The target is a CHAP domain-containing protein from Gammaproteobacteria.

Target sequence: MTLDEILAIPYQPNGRSQSGADCYGIVRMARVYLFNKPWMPVHGGVEGSDKRALTDAVRAEAPNYREVRPQPGAIACAFRGSLCTHIAIVVDVDGKRMILETDEPGRGGHGPRLVNLRYFEQRFLKVVYYDD

Starting nanobody, numbered sequentially along the chain: EVQLQASGGGLVQPGGSLRLSCAASGITVSRYLMSWYRQAPGKQREVVATIDGDDETNYQDSVEGRFTISRDMAKNTVYLQMNSLKPEDTAVYFCNALTDSIFGSDYWGQGTQVTVSS

In silico complex, binder last:
């Protein structure tokens, strides 16, 4: 699965497949297909819009990762206080660091897209990067 | 010919309120990540509040609950309502418009001074 194929995946709450994915599902697929990393746990029933559930999933996974600078393949976690409000993944596009993300259209997102690193960090204010 | 005109600063007592305005021309504010930054004397410029094209907002921890960023599309203007002001909010405040593109282009307004003092 290529970056272009991932960018074509429609947003779907709890989606974990090529037919539909949420913010966690996009990160999960990108780590495997773009960066040859192990599959992350599915965490079924965790929607990106359920920030408490997303936070609990991130906290459960955090011991398997270390905090890093925004390097390709790193998981970007956005926080408001202690609450994880969004996750995404760092990719390289034409020699520039970009963020691959997805979010529900009409609720602060536009489905899968690439945004520059500064845009993502300025939008969310508190972003921490994790990799294994 | 993009212009971001920031206004509404002034001198206010602790606990007071101010509303900053950022009137934009040459761009449509809903197509940009619109932000307020501030810079206190001797400090680095920092992001205070952001609003994107879908009205998703985010705030620096120190101002959350006291400041509100909003947008009026009819006037192509972004606002920062600042309540319960404290001396540490004293700074020059700047409006910024940032694209999401690979080039990351932005525009800056002139600063407006906010001073919170007894």

Every structure and effect described here was predicted by computation, and none was measured.

## Round 1: position 100

With proline in place of Asp100 in CDR3, the nanobody ranked better and became the baseline, the best design so far. The aspartate had formed a salt bridge with the target's Arg113, packed against its Val115 and Tyr119, and hydrogen-bonded through the backbone to its Asn116. Proline gave up the salt bridge and kept the rest. Its ring restricts the backbone, so it may have held the loop in a shape suited to Asn116 while offering a nonpolar surface to the valine and tyrosine.

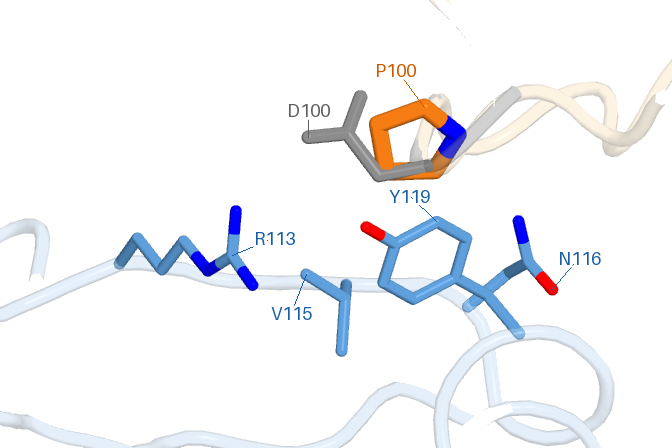
Proline in place of Asp100 near the target's Arg113, Val115, Asn116 and Tyr119, with the old side chain gray, the new one orange and target residues blue. These views use one predicted model apiece and draw its polar contacts as dashes; a bond that most other predictions lack is treated as absent in the text.

## Round 2: position 102

Tyrosine in place of Ile102, also in CDR3, was predicted to be beneficial and was carried forward. Isoleucine had rested on the target's Val93, Lys96 and Met98. Tyrosine covered the same patch and added hydrogen bonds, from its hydroxyl to the backbone of Val93 and from its own backbone to Lys96. An aromatic ring with a polar tip plausibly suits a surface where greasy side chains lie beside exposed backbone.

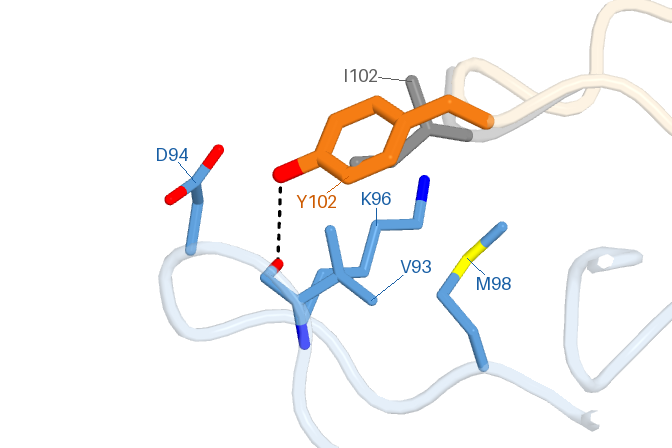
Tyrosine in place of Ile102, with the target's Val93, Asp94, Lys96 and Met98.

## Round 3: positions 35, 50 and 102

Aspartate in place of Ser35, leucine in place of Thr50 and valine in place of Tyr102 together ranked far worse than the baseline. The variant could not be placed on the target with confidence, so its contacts are unknown. In the baseline, Ser35 had hydrogen-bonded to the target's Gln122, Thr50 to the backbone of Arg123, and Tyr102 to the backbone of Val93. All these hydroxyl groups were removed at once, and the damage cannot be assigned to any one edit.

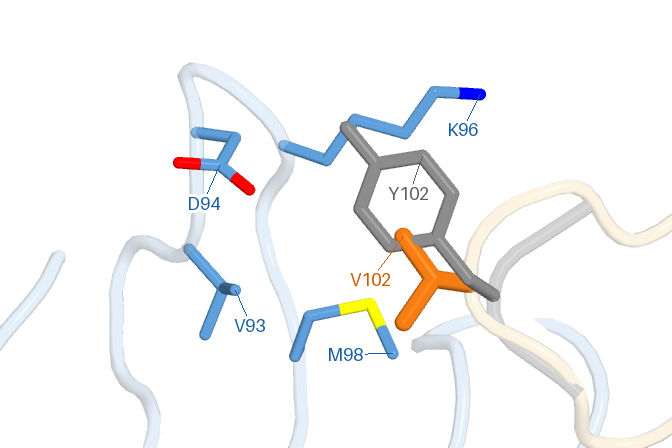
Valine in place of Tyr102, with the target's Val93, Asp94, Lys96 and Met98.

## Round 4: position 103

Methionine in place of Phe103 was predicted to be neutral, and the baseline stood. Both side chains only grazed the target's Lys96, so this CDR3 position probably contributed little. Elsewhere, the salt bridge between the binder's Glu64 and the target's Arg80 disappeared without an evident cost.

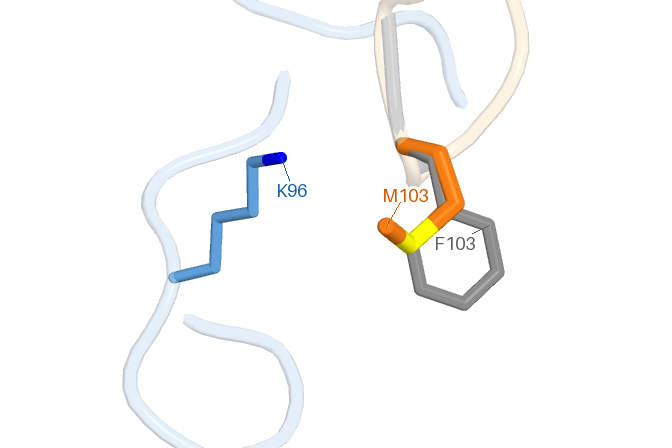
Methionine in place of Phe103, with the target's Lys96.

## Round 5: position 54

Phenylalanine in place of Asp54 in CDR2 left the ranking about the same and was not kept. Aspartate had lain against Gly108 in a target loop, and the larger ring reached His110 as well. Glycine and histidine both offer flat surfaces for an aromatic ring, but the wider contact alone brought no clear gain.

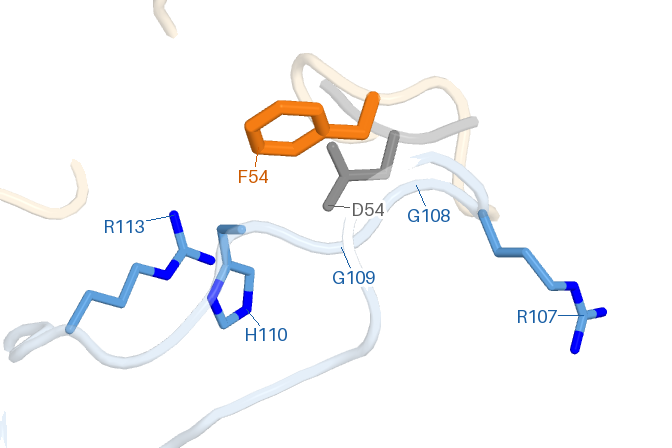
Phenylalanine in place of Asp54, with the target's Arg107, Gly108, Gly109, His110 and Arg113.

## Round 6: positions 58, 100, 101 and 102

This round put aspartate in place of Asn58, aspartate in place of Pro100, glycine in place of Ser101 and isoleucine in place of Tyr102. The combination was predicted to be neutral, so the baseline was unchanged.

Positions 100 and 102 had returned to their starting residues, restoring the salt bridge to the target's Arg113 and losing the tyrosine's hydrogen bonds. Gly101 kept the backbone hydrogen bond to the target's Asn116. Asp58 traded the asparagine's hydrogen bonds with Arg80 and the Arg123 backbone for a salt bridge with Arg80. Since undoing two helpful edits had no net cost, Asp58 or Gly101 may have compensated, though neither was tested alone.

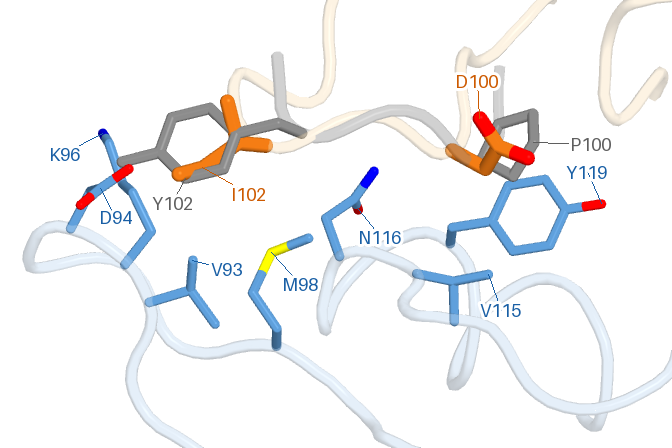
Aspartate in place of Pro100 and isoleucine in place of Tyr102, with the target's Val93, Asp94, Lys96, Met98, Val115, Asn116 and Tyr119.

## Round 7: positions 54, 100 and 101

A variant with glycine in place of Asp54, leucine in place of Pro100 and isoleucine in place of Ser101 ranked far worse and was dropped. Leu100 still packed on the target's Tyr119 but lost Val115 and the backbone hydrogen bonds to Asn116, which both proline and aspartate had made. Ile101 kept its own bond to Asn116, while Gly54 scarcely reached Gly108.

Other contacts shifted too. The binder's Asn58 left the target's Leu125, and Tyr102 lost its backbone bond to Lys96. The binder's Glu56 gained a salt bridge with Arg123 but came near the like-charged Asp103 of the target. A disturbed CDR3 backbone is a plausible cause of the decline, although the edits were not separated.

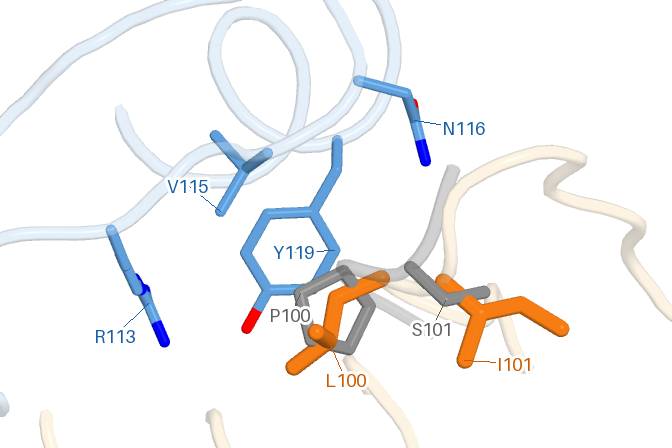
Leucine in place of Pro100 and isoleucine in place of Ser101, with the target's Arg113, Val115, Asn116 and Tyr119.

## Round 8: position 33

Tyrosine in place of Leu33 in CDR1 was predicted to be strongly deleterious and was discarded. Leucine had packed against Tyr119, Gln122 and Arg123 on a target helix. With tyrosine, no reliable binding arrangement emerged. The longer, rigid side chain may not have fitted the space that leucine filled.

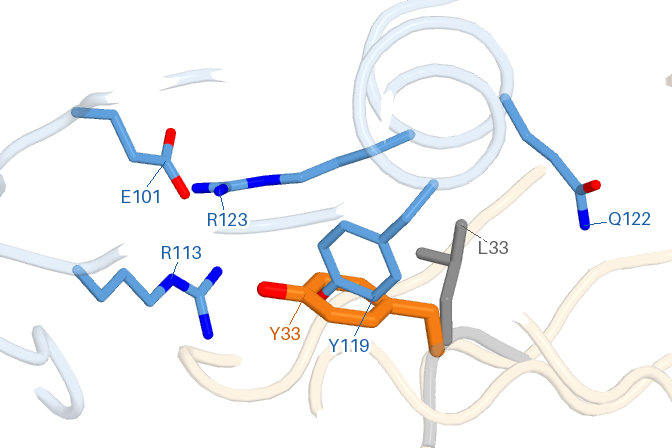
Tyrosine in place of Leu33, laid onto the earlier design's pose, with the target's Glu101, Arg113, Tyr119, Gln122 and Arg123.

## Round 9: position 99

With serine in place of Thr99, the design ranked level with the baseline, which was retained. Either residue hydrogen-bonded to the target's Asn116 through its backbone. That bond does not need threonine's methyl group, which probably explains the lack of effect.

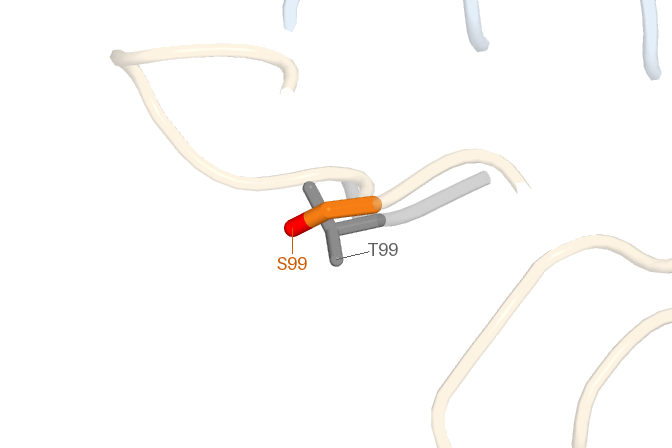
Serine in place of Thr99, with no target residue close enough to be drawn.

## Round 10: positions 54, 56 and 104

Phenylalanine in place of Asp54, arginine in place of Glu56 and glutamate in place of Gly104 ranked better as a set, and all three entered the baseline.

Phe54 spread over the target's Gly108, Gly109 and His110. Where Glu56 had only brushed Arg123, Arg56 packed against it, formed a salt bridge with the target's Asp103, and hydrogen-bonded to His110 and the Gly108 backbone. This also brought its positive charge near Arg113 and Arg123. In CDR3, Gly104 had hardly met the target, whereas Glu104 paired with Lys96 and packed on Asn116 and Arg118.

Phe54 alone had been neutral in round 5. The gain therefore probably involved one or both of the new charged residues, perhaps with help from the ring.

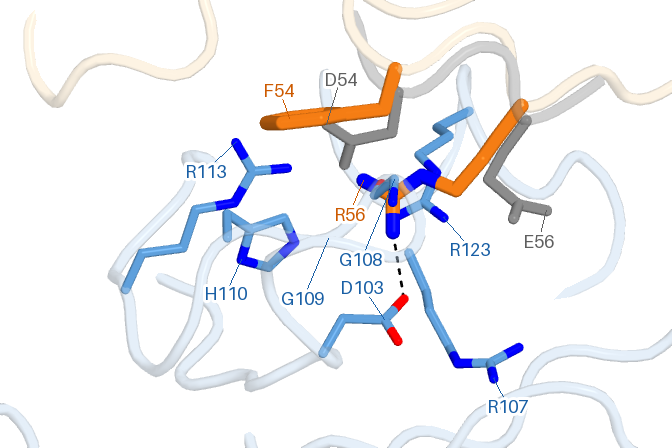
Arginine in place of Glu56 and phenylalanine in place of Asp54, with the target's Asp103, Arg107, Gly108, Gly109, His110, Arg113 and Arg123.

## Round 11: position 33

Tyrosine in place of Leu33, now on the updated baseline, ranked far worse and was not kept. As in round 8, leucine's packing on the target's Tyr119, Gln122 and Arg123 gave way to an uncertain model of the complex. The added CDR2 and CDR3 contacts did not rescue the edit, consistent with a local problem of fit.

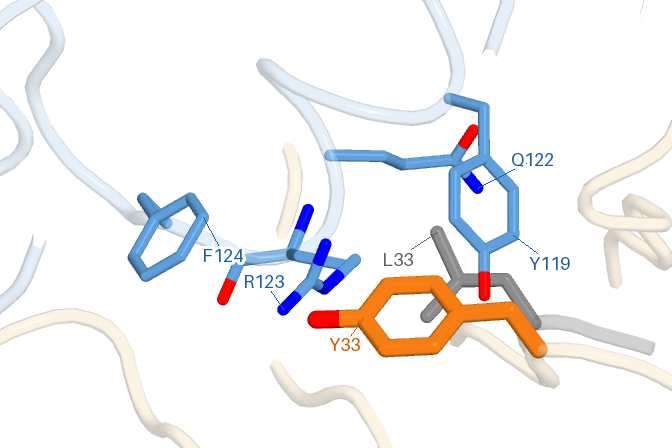
Tyrosine in place of Leu33, with the target's Tyr119, Gln122, Arg123 and Phe124.

## Round 12: positions 29, 31, 58 and 101

The edits were isoleucine in place of Val29, aspartate in place of Arg31, aspartate in place of Asn58 and threonine in place of Ser101. Together they were predicted to be beneficial, and the variant became the baseline.

Positions 29 and 31 had no consistent contact with the target before or after, and Thr101 preserved the backbone bond to Asn116. In the outgoing baseline, Asn58 had hydrogen-bonded to the backbone of the target's Arg123 and packed on Phe124 and Leu125. Asp58 stayed against Leu125, bonded to its backbone and formed a salt bridge with Arg80. Nearby, the binder's Asp52 gained packing on Arg123 as Arg56 lost it.

The Arg80 salt bridge is an attractive explanation and would fit round 6, but no variant isolated it. Asp31 might also have helped indirectly, by making the binder more negative opposite an arginine-rich surface.

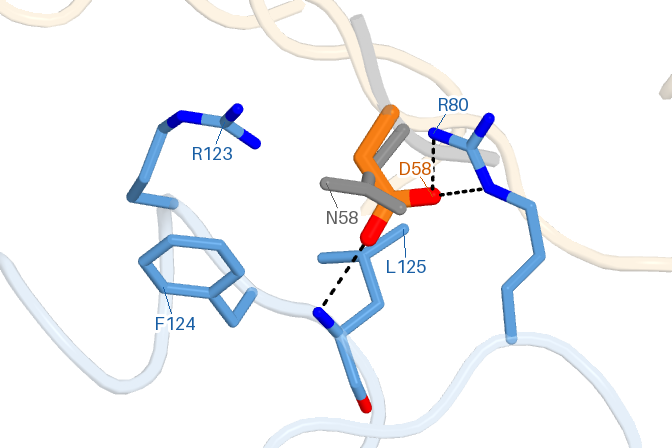
Aspartate in place of Asn58, with the target's Arg80, Arg123, Phe124 and Leu125.

## Round 13: position 55

Glycine in place of Asp55 was predicted to be neutral and was not adopted. Neither residue made lasting contact with the target, so the CDR2 loop apparently could spare this side chain.

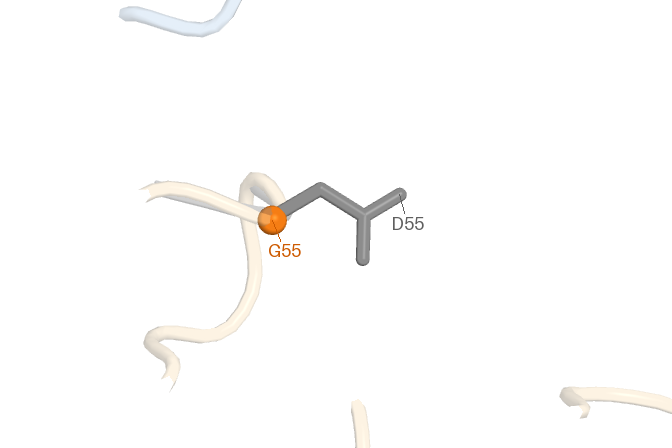
Glycine in place of Asp55, with no target residue close enough to be drawn.

## Round 14: position 33

The design ranked far worse with glutamate in place of Leu33, and leucine stayed. No dependable pose was found, even though the target's Arg123 might have seemed a natural partner for an acid. Burying a charge where leucine had packed on Tyr119, Gln122 and Arg123 is likely to be costly. Taken with the tyrosine results, this suggests a need for a nonpolar side chain of moderate size.

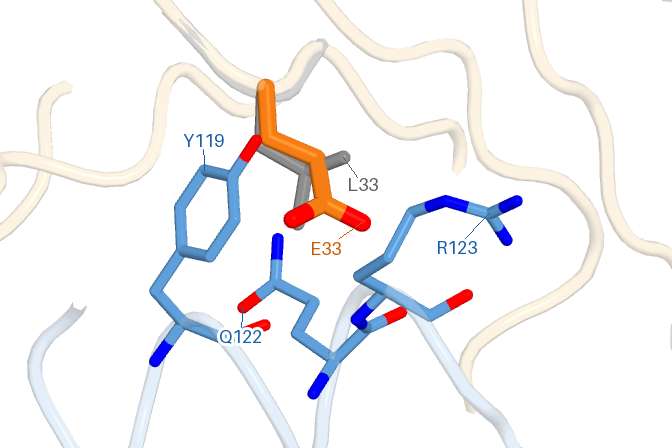
Glutamate in place of Leu33, laid onto the earlier design's pose, with the target's Tyr119, Gln122 and Arg123.

## Round 15: position 102

Glutamate in place of Tyr102 was predicted to be deleterious, leaving the baseline as it was. In that baseline, tyrosine covered the target's Val93, Lys96 and Met98 and hydrogen-bonded to the Asp94 backbone. Glutamate kept only the Met98 contact and formed no salt bridge with Lys96. The binder's Asp58 also lost its bond to the Leu125 backbone. This patch seems to reward nonpolar coverage more than complementary charge.

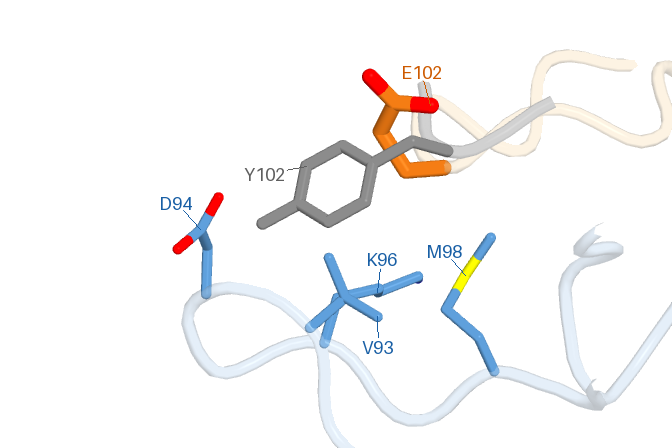
Glutamate in place of Tyr102, with the target's Val93, Asp94, Lys96 and Met98.

## What the target wants from a binder

The best design came from round 12. It ranked far better than the start and had a confidently predicted interface. It carried Ile29, Asp31, Phe54, Arg56, Asp58, Pro100, Thr101, Tyr102 and Glu104.

Final sequence: EVQLQASGGGLVQPGGSLRLSCAASGITISDYLMSWYRQAPGKQREVVATIDGFDRTDYQDSVEGRFTISRDMAKNTVYLQMNSLKPEDTAVYFCNALTPTYFESDYWGQGTQVTVSS

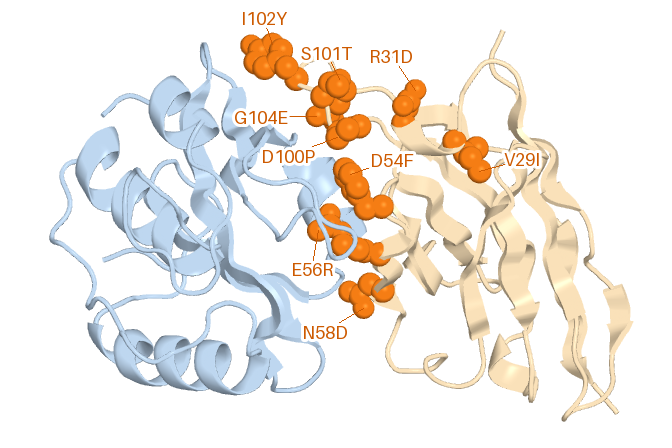
The whole final complex, with the target pale blue, the binder pale orange and the side chains that differ from the start shown as orange spheres.

The predictions favor keeping the original grip on the target helix spanning Arg118 to Arg123. The binder's Leu33 and Leu98 supplied nonpolar packing there, Ser35, Tyr37 and Asn96 hydrogen-bonded to Gln122, and Asp52 and Asp106 paired with Arg123 and Arg118. Of these binder positions, only 33 was tested alone.

In CDR3, they favor a backbone at positions 99 to 101 that can hydrogen-bond to the target's Asn116, with proline at 100, and tyrosine at 102 over the target's Val93, Lys96 and Met98. Around this core, the better designs matched charges: the binder's Arg56 with the target's Asp103, Asp58 with Arg80, and Glu104 with Lys96. Those pairings arrived in groups of edits, so their individual worth is uncertain. Binder positions 55 and 103 and the side chain at 99 tolerated the changes tried, and phenylalanine at 54 did little alone.

The predictions argue against a bulky aromatic or an acid at position 33 and against an acid at 102. They also suggest caution with edits that strip away several interface hydroxyls together or loosen the CDR3 backbone from Asn116.